A binder for this PIN domain-containing protein from Sphingomonas faced a problem of mixed chemistry. The helices and loops of the site interspersed hydrophobic side chains with polar and charged ones, and covering the first kind risked stripping water from the second. All structures and binding effects described here were computed, and none has been tested by experiment.

The target sequence was: MRQVVDASVVLAFLLNEPGGDILVRDEGPFLLSTVTLAEILTKVIERELSADDVTLVLRRLPIQYIDHDRDDARRAADLRPLTIALGRSLGDRICLALAQRFDIPVLTADHAWAQLDIGIDVRLIR

The starting antibody Fv was: VH: QITLKESGPTLVKPTQTLTLTCTFSGFSLFDGTPKISWIRQPPGKALEWLASISVVDVKNYNPSLKSRLTVTKDTSKNQVVLTMTNMDPVDTATYYCAREGFGTFDYWGQGTLVTVSS VL: DIQMTQSPSSLSTSVGDRVTITCRASQDIGKPLAWYQQKPGKAPKLLIYDATTLQSGVASRFSGSGSGTDFTFTISSLQPEDVATYFCQQYDKWPLTFGQGTKLEIK

Structure prediction before any mutation:
Amino acid sequence: MRQVVDASVVLAFLLNEPGGDILVRDEGPFLLSTVTLAEILTKVIERELSADDVTLVLRRLPIQYIDHDRDDARRAADLRPLTIALGRSLGDRICLALAQRFDIPVLTADHAWAQLDIGIDVRLIR
Amino acid sequence: QITLKESGPTLVKPTQTLTLTCTFSGFSLFDGTPKISWIRQPPGKALEWLASISVVDVKNYNPSLKSRLTVTKDTSKNQVVLTMTNMDPVDTATYYCAREGFGTFDYWGQGTLVTVSS
Amino acid sequence: DIQMTQSPSSLSTSVGDRVTITCRASQDIGKPLAWYQQKPGKAPKLLIYDATTLQSGVASRFSGSGSGTDFTFTISSLQPEDVATYFCQQYDKWPLTFGQGTKLEIK
Repeated sequence: MRQVVDASVVLAFLLNEPGGDILVRDEGPFLLSTVTLAEILTKVIERELSADDVTLVLRRLPIQYIDHDRDDARRAADLRPLTIALGRSLGDRICLALAQRFDIPVLTADHAWAQLDIGIDVRLIR
Repeated sequence: QITLKESGPTLVKPTQTLTLTCTFSGFSLFDGTPKISWIRQPPGKALEWLASISVVDVKNYNPSLKSRLTVTKDTSKNQVVLTMTNMDPVDTATYYCAREGFGTFDYWGQGTLVTVSS
Repeated sequence: DIQMTQSPSSLSTSVGDRVTITCRASQDIGKPLAWYQQKPGKAPKLLIYDATTLQSGVASRFSGSGSGTDFTFTISSLQPEDVATYFCQQYDKWPLTFGQGTKLEIK
């Protein structure tokens, strides 16, 4: 079953945090925005881990990378009024916009996402 | 065929540093990010998890032993190395390396008995 | 640290009998619990993970149940090759911790 994943899910996998094993238990595919990939690799570098090794790891997972295009940019902008009360970042809205684009669930470890009443199926890994 | 094998000294003196090497084959650390973990078992006693390391150098240590443990890897050689400082007779145990998948250990080496005595 | 306490510490029973071993966690761990078999002089073998899921290649006479703090491991009909020490392991929180083991013998 196709699902979008946010940075917190991929980081939970890489850091061996609870719920991250879904990336190896489930057949996927997992859709990942290239902007979300940039967020993930930024966190990896901040932790002084190897971005090259992480890239090789992610290549072996059932991840389908989706480039952020102009329509996705509009979807993310349109989500601002619906998410402003919870303070969702542009990165969060890009991930939500991808789920909206494909009409599929989004996985996250961030419980604040579950409070959104915006017509997107948000699922928690933990 | 997945295999792991521990190598290193079988006898060390108190205060010495133990260095053990785990050599593994039949799987890649890049597939699903399995960890290589070190677990010991004193004679007749429970297993004790010591440390784990992933291909991306995420390392976890048992807090009770953290100041004495270092785990490193050489992925080109399919090796993981455990270093444990200031050995004591209570550290006498069989030391295992194992493949860890999110907290469980599905393949184990045969183990090596390390005796610590003066 | 989460302490894992097994009961009984040893058990002697007959071929064909049902064997039940319990494991109690010192706090709620949910379902991340594994069961291992260790024969004398050998490395442990993973039998069950996630409290109830049988590892691939493991005989169906082995089963597990429970969640939270109380877990049960069962051998439905004991076979001669099942003589071993059995122990549980939690993987909900660091550090990973093991039960002290239950030594199973045949009368």

Numbering is sequential along each chain. Antibody residues are marked heavy or light, and unmarked residues belong to the target. Each design was compared with its parent sequence, the best one up to that point.

The first design carried heavy F102L, in CDR-H3, and was predicted to bind more weakly than the start. The phenylalanine had rested against N16, G20 and D21, whereas with leucine the complex could not be modeled reliably. Glycine leaves its backbone exposed, and a flat ring probably covered that stretch better than a branched side chain could.

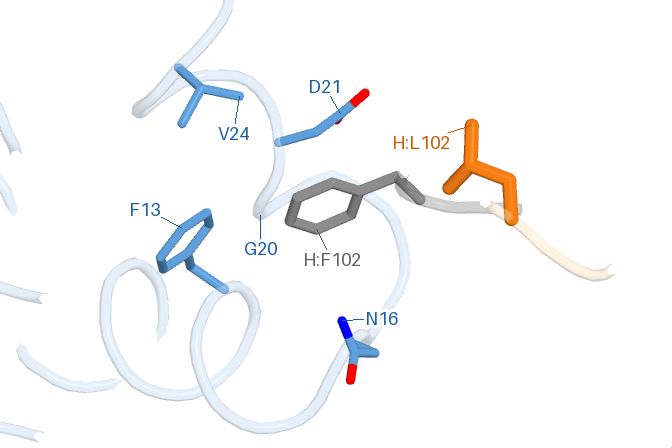
Heavy F102L is shown with the old side chain in gray, the new one in orange, and target residues F13, N16, G20, D21 and V24 in blue. The close-ups each come from a single predicted structure, whose polar contacts are dashed; the text follows the consensus of the predictions, so the two can differ.

Pairing heavy D31Y with light W94Y also weakened predicted binding. Heavy D31, in CDR-H1, had lain against R60 and formed a salt bridge with it, while light W94, in CDR-L3, had no consistent partner. Loss of the charge pair was a plausible cause, but the two changes came together and the new binding geometry was uncertain.

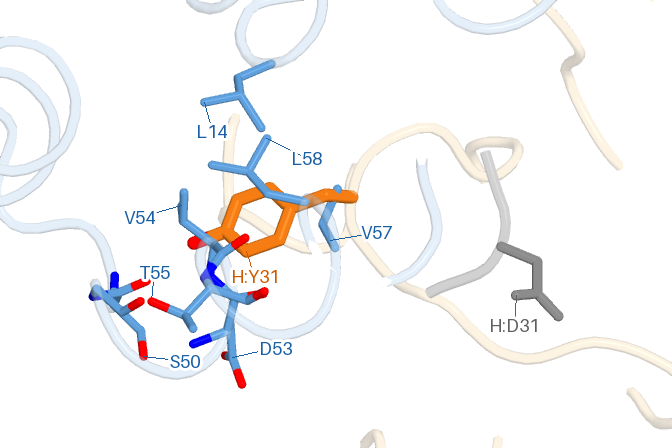
Heavy D31Y is shown with the variant laid onto the earlier design's pose, near target residues including L14, D53, V54 and V57.

Heavy T33V, in CDR-H1, left predicted binding about the same. Valine has nearly the shape of threonine, with a methyl in place of the hydroxyl, and it kept the contacts with F13 and V57. A backbone hydrogen bond to N16 appeared without evident benefit, and the start remained the parent sequence.

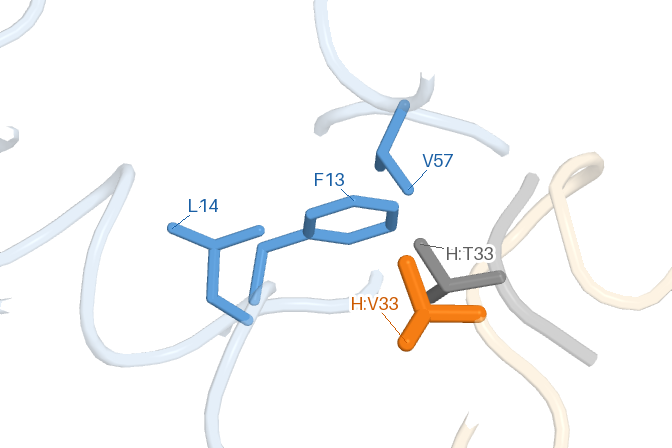
Heavy T33V is shown beside target residues F13, L14 and V57.

With heavy F30S, in the same loop, the antibody was predicted to bind more weakly. The ring had lain along a target helix, against D53, L56, V57 and R60, and no dependable placement emerged without it. Serine was presumably too small and polar to cover the hydrophobic middle of that patch.

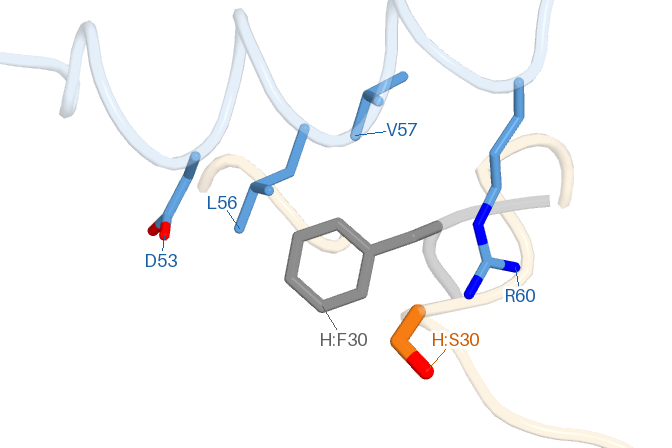
Heavy F30S is shown with target residues D53, L56, V57 and R60.

Heavy F102V gave weaker predicted binding too. The ring's contacts with N16, G20 and D21 again gave way to an uncertain complex. Since neither leucine nor valine could stand in, the position seemed to need the breadth of an aromatic ring as well as hydrophobicity.

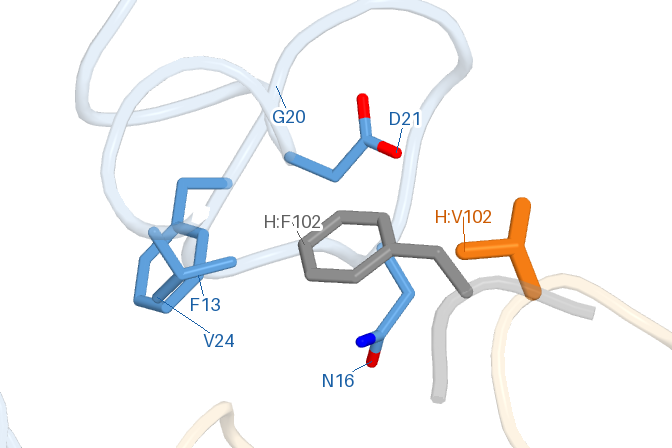
Heavy F102V is shown among target residues F13, N16, G20, D21 and V24.

The design with heavy K35M, in CDR-H1, was predicted to bind far more tightly. Both side chains touched N16, but methionine offered a similar flexible reach without a charge, which likely spared the cost of partly burying an ammonium group. Elsewhere, heavy F102 gained a backbone hydrogen bond to N16, and heavy V58 met L49. This design became the parent sequence.

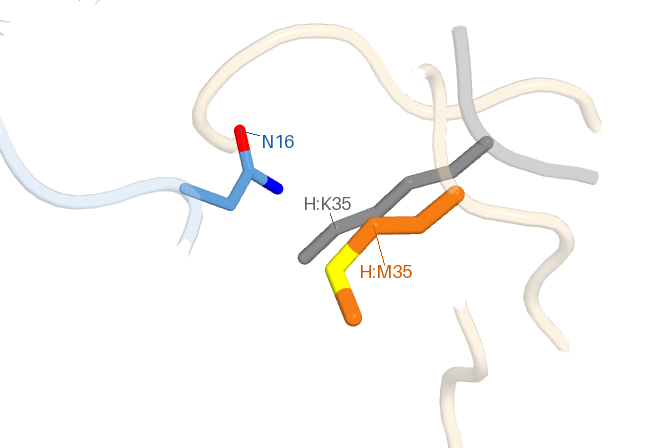
Heavy K35M is shown next to target residue N16.

On that background, light P32W in CDR-L1 tightened predicted binding. Proline had made no lasting contact, whereas the much larger indole reached P18 and R126, both of residue types that sit well against aromatic faces. Light Y91 also met P18, and light D92 formed a salt bridge and a backbone hydrogen bond with R126. The gain probably came from bringing the light chain into the interface, and the change was kept.

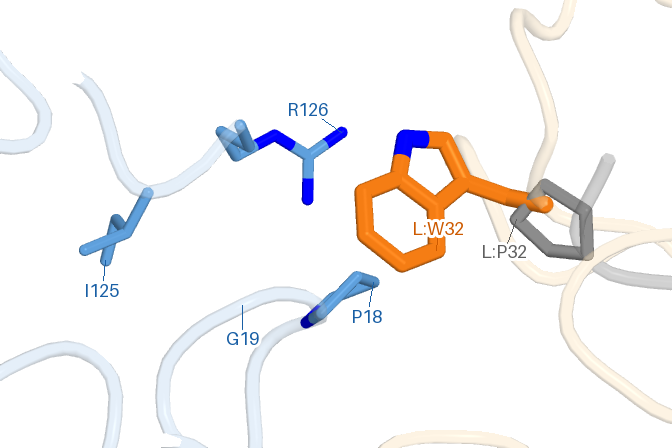
Light P32W is shown with target residues P18, G19, I125 and R126.

Heavy D57F, in CDR-H2, was predicted to weaken binding and was dropped. Aspartate had only grazed L49, and phenylalanine merely brushed L49, S50 and D53. Meanwhile heavy T33 lost a backbone hydrogen bond to N16 that the parent sequence had, and light D92 lost both its links to R126. The ring apparently disturbed the fit without finding a surface to bury itself against.

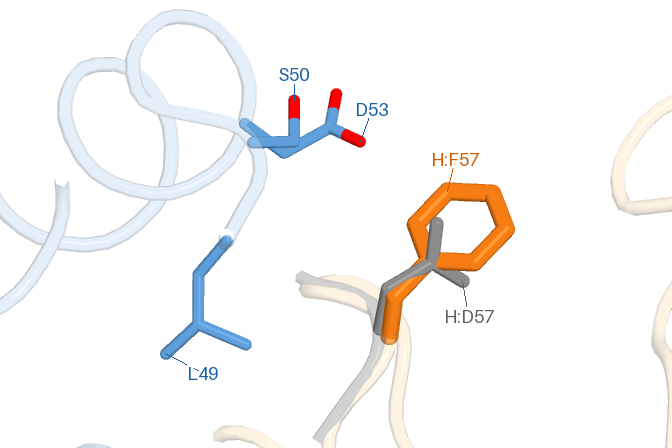
Heavy D57F is shown near target residues L49, S50 and D53.

Heavy T33N yielded a design predicted to bind more tightly. In the parent sequence, threonine touched F13 and made the backbone hydrogen bond to N16. Asparagine preserved both, reached V57, and hydrogen bonded to the backbone of F13 and L14. Its amide seemed to satisfy main-chain groups that the shorter threonine had missed and valine could not bond with. The change was carried forward.

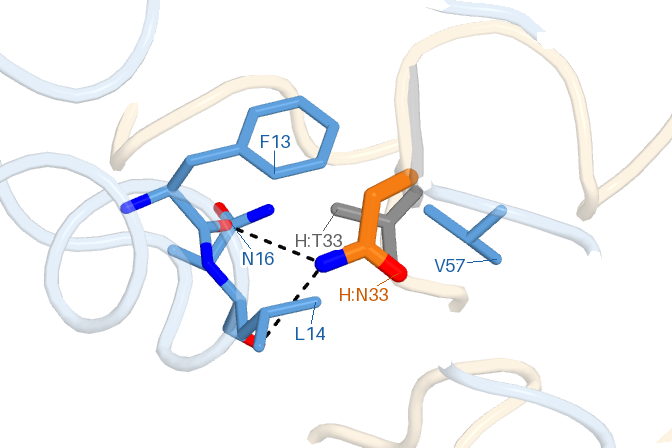
Heavy T33N is shown with target residues F13, L14, N16 and V57.

Heavy V56I and heavy G101F were introduced together, and predicted binding tightened. In CDR-H2, isoleucine retained valine's contacts with D53 and V54 and extended to L14. In CDR-H3, where glycine had no stable contact, phenylalanine lay across D21, V24 and R25. Light Y49, a framework residue, also settled against R25 and hydrogen bonded to it.

There were apparent costs, as light D50 came close to the similarly charged D21, heavy D31 stopped packing against R60, and heavy V58 left L49. The added hydrophobic coverage probably outweighed these, although neither change could be credited alone. Both entered the parent sequence.

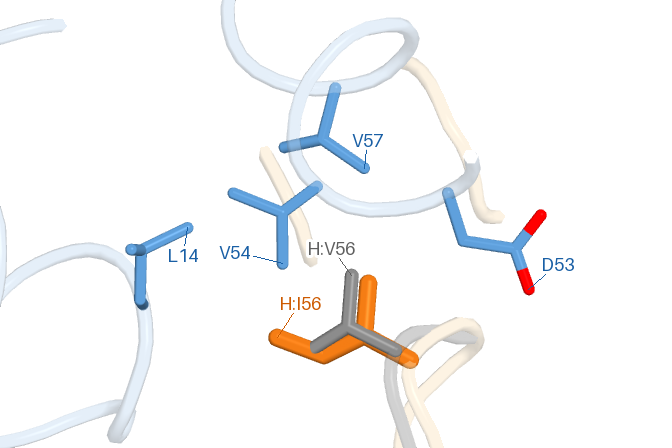
Heavy V56I is shown with target residues L14, D53, V54 and V57.

Light D92E, in CDR-L3, made no appreciable difference to predicted binding. By this stage the aspartate no longer held R126 and only skimmed P18, as did glutamate. The longer acid found no new partner and was not retained.

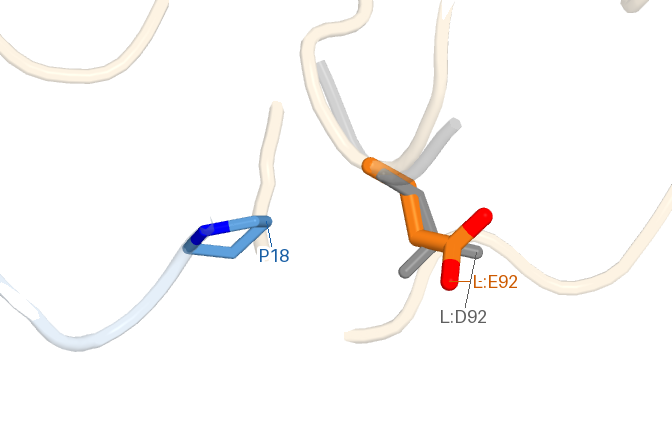
Light D92E is shown beside target residue P18.

The design carrying heavy S54L, in CDR-H2, was predicted to bind far more weakly. Serine had scarcely touched N16, while leucine pressed against L15 and N16. Heavy V58 regained L49, and heavy F102 picked up E17 and a backbone hydrogen bond to N16. These added contacts did not explain the result. Leucine may have crowded N16 or shielded polar groups from water, and the serine was kept.

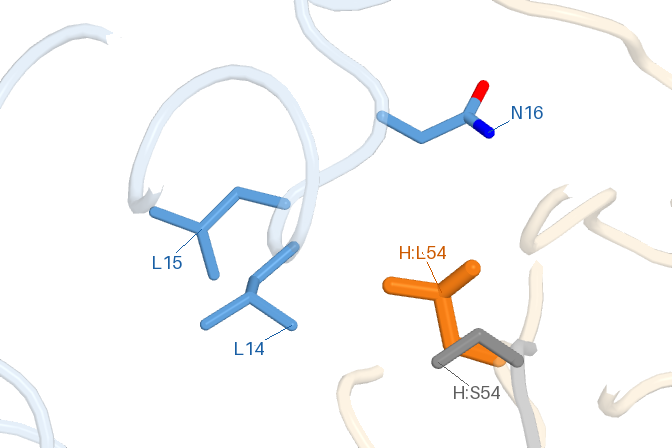
Heavy S54L is shown with target residues L14, L15 and N16.

Combining heavy G32N with light W94R left predicted binding essentially level. The asparagine, in CDR-H1, rested on V24, where glycine had made only glancing contact with F13 and V24. The arginine stayed at the fringe of N16, like the tryptophan before it. The changes may each have been neutral or may have offset one another, and neither was adopted.

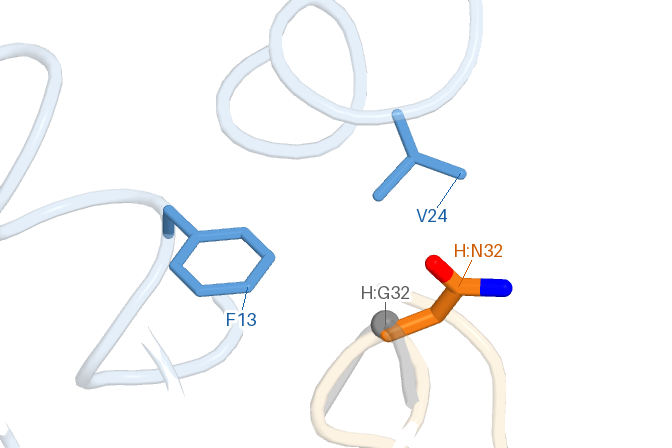
Heavy G32N is shown near target residues F13 and V24.

Heavy N33V was predicted to make the antibody bind more weakly. Valine maintained the packing against F13 and V57 and the backbone hydrogen bond to N16, but gave up the bonds to the backbone of F13 and L14. Heavy F101 also lost R25, and new contacts from heavy F102 to N16 and E17 and from light Y91 to P18 did not compensate. Valine had earlier matched threonine, so both comparisons pointed to the amide as the source of asparagine's advantage.

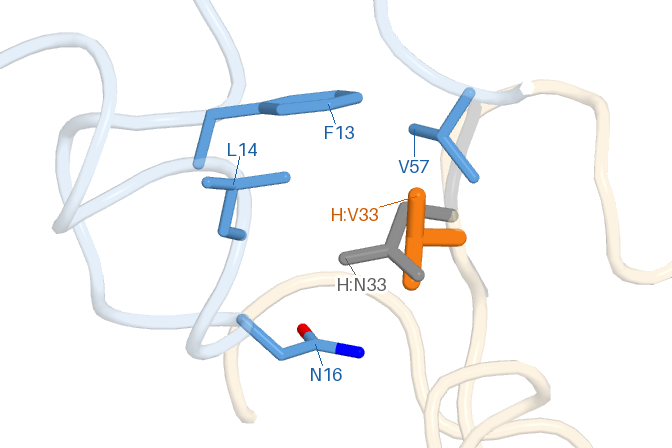
Heavy N33V is shown with target residues F13, L14, N16 and V57.

The best design overall combined heavy T33N, heavy K35M, heavy V56I, heavy G101F and light P32W. It was predicted to bind far more tightly than the start, and its interface was modeled with confidence.

Its sequence was: VH: QITLKESGPTLVKPTQTLTLTCTFSGFSLFDGNPMISWIRQPPGKALEWLASISVIDVKNYNPSLKSRLTVTKDTSKNQVVLTMTNMDPVDTATYYCAREFFGTFDYWGQGTLVTVSS VL: DIQMTQSPSSLSTSVGDRVTITCRASQDIGKWLAWYQQKPGKAPKLLIYDATTLQSGVASRFSGSGSGTDFTFTISSLQPEDVATYFCQQYDKWPLTFGQGTKLEIK

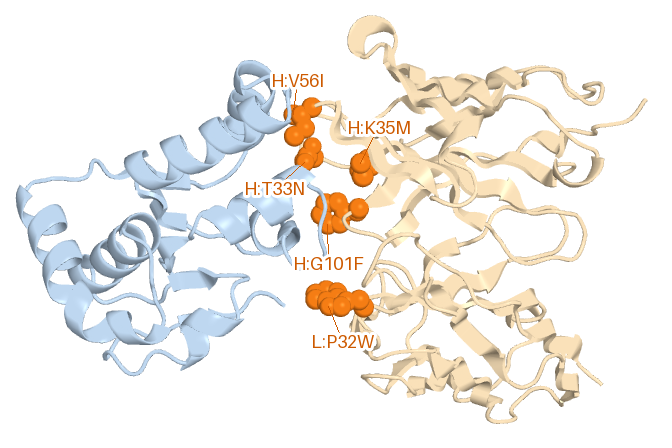
The whole final complex is shown with the target in pale blue, the antibody in pale orange, and the side chains that differ from the start as orange spheres.

Taken together, the predictions favored aromatic side chains spread across the site, with heavy F30 on L56 and V57, heavy F102 on F13, N16, G20 and D21, and light W32 on P18, G19 and R126. Heavy I56 and heavy F101 were favored as a pair, extending hydrophobic coverage to L14 and V24. Along the stretch from F13 to N16, the preference was for uncharged side chains of the appropriate shape: an amide at heavy 33 to bond with the target backbone, methionine over lysine at heavy 35, and a small serine at heavy 54. Heavy V58 covered L15 and heavy D31 kept its salt bridge to R60, though neither was varied alone.

The predictions argued against trading the rings at heavy 30 and heavy 102 for smaller side chains, removing the amide at heavy 33, or adding hydrophobic bulk at heavy 54 or heavy 57. Larger side chains appeared to help only where the target offered both room and a complementary surface.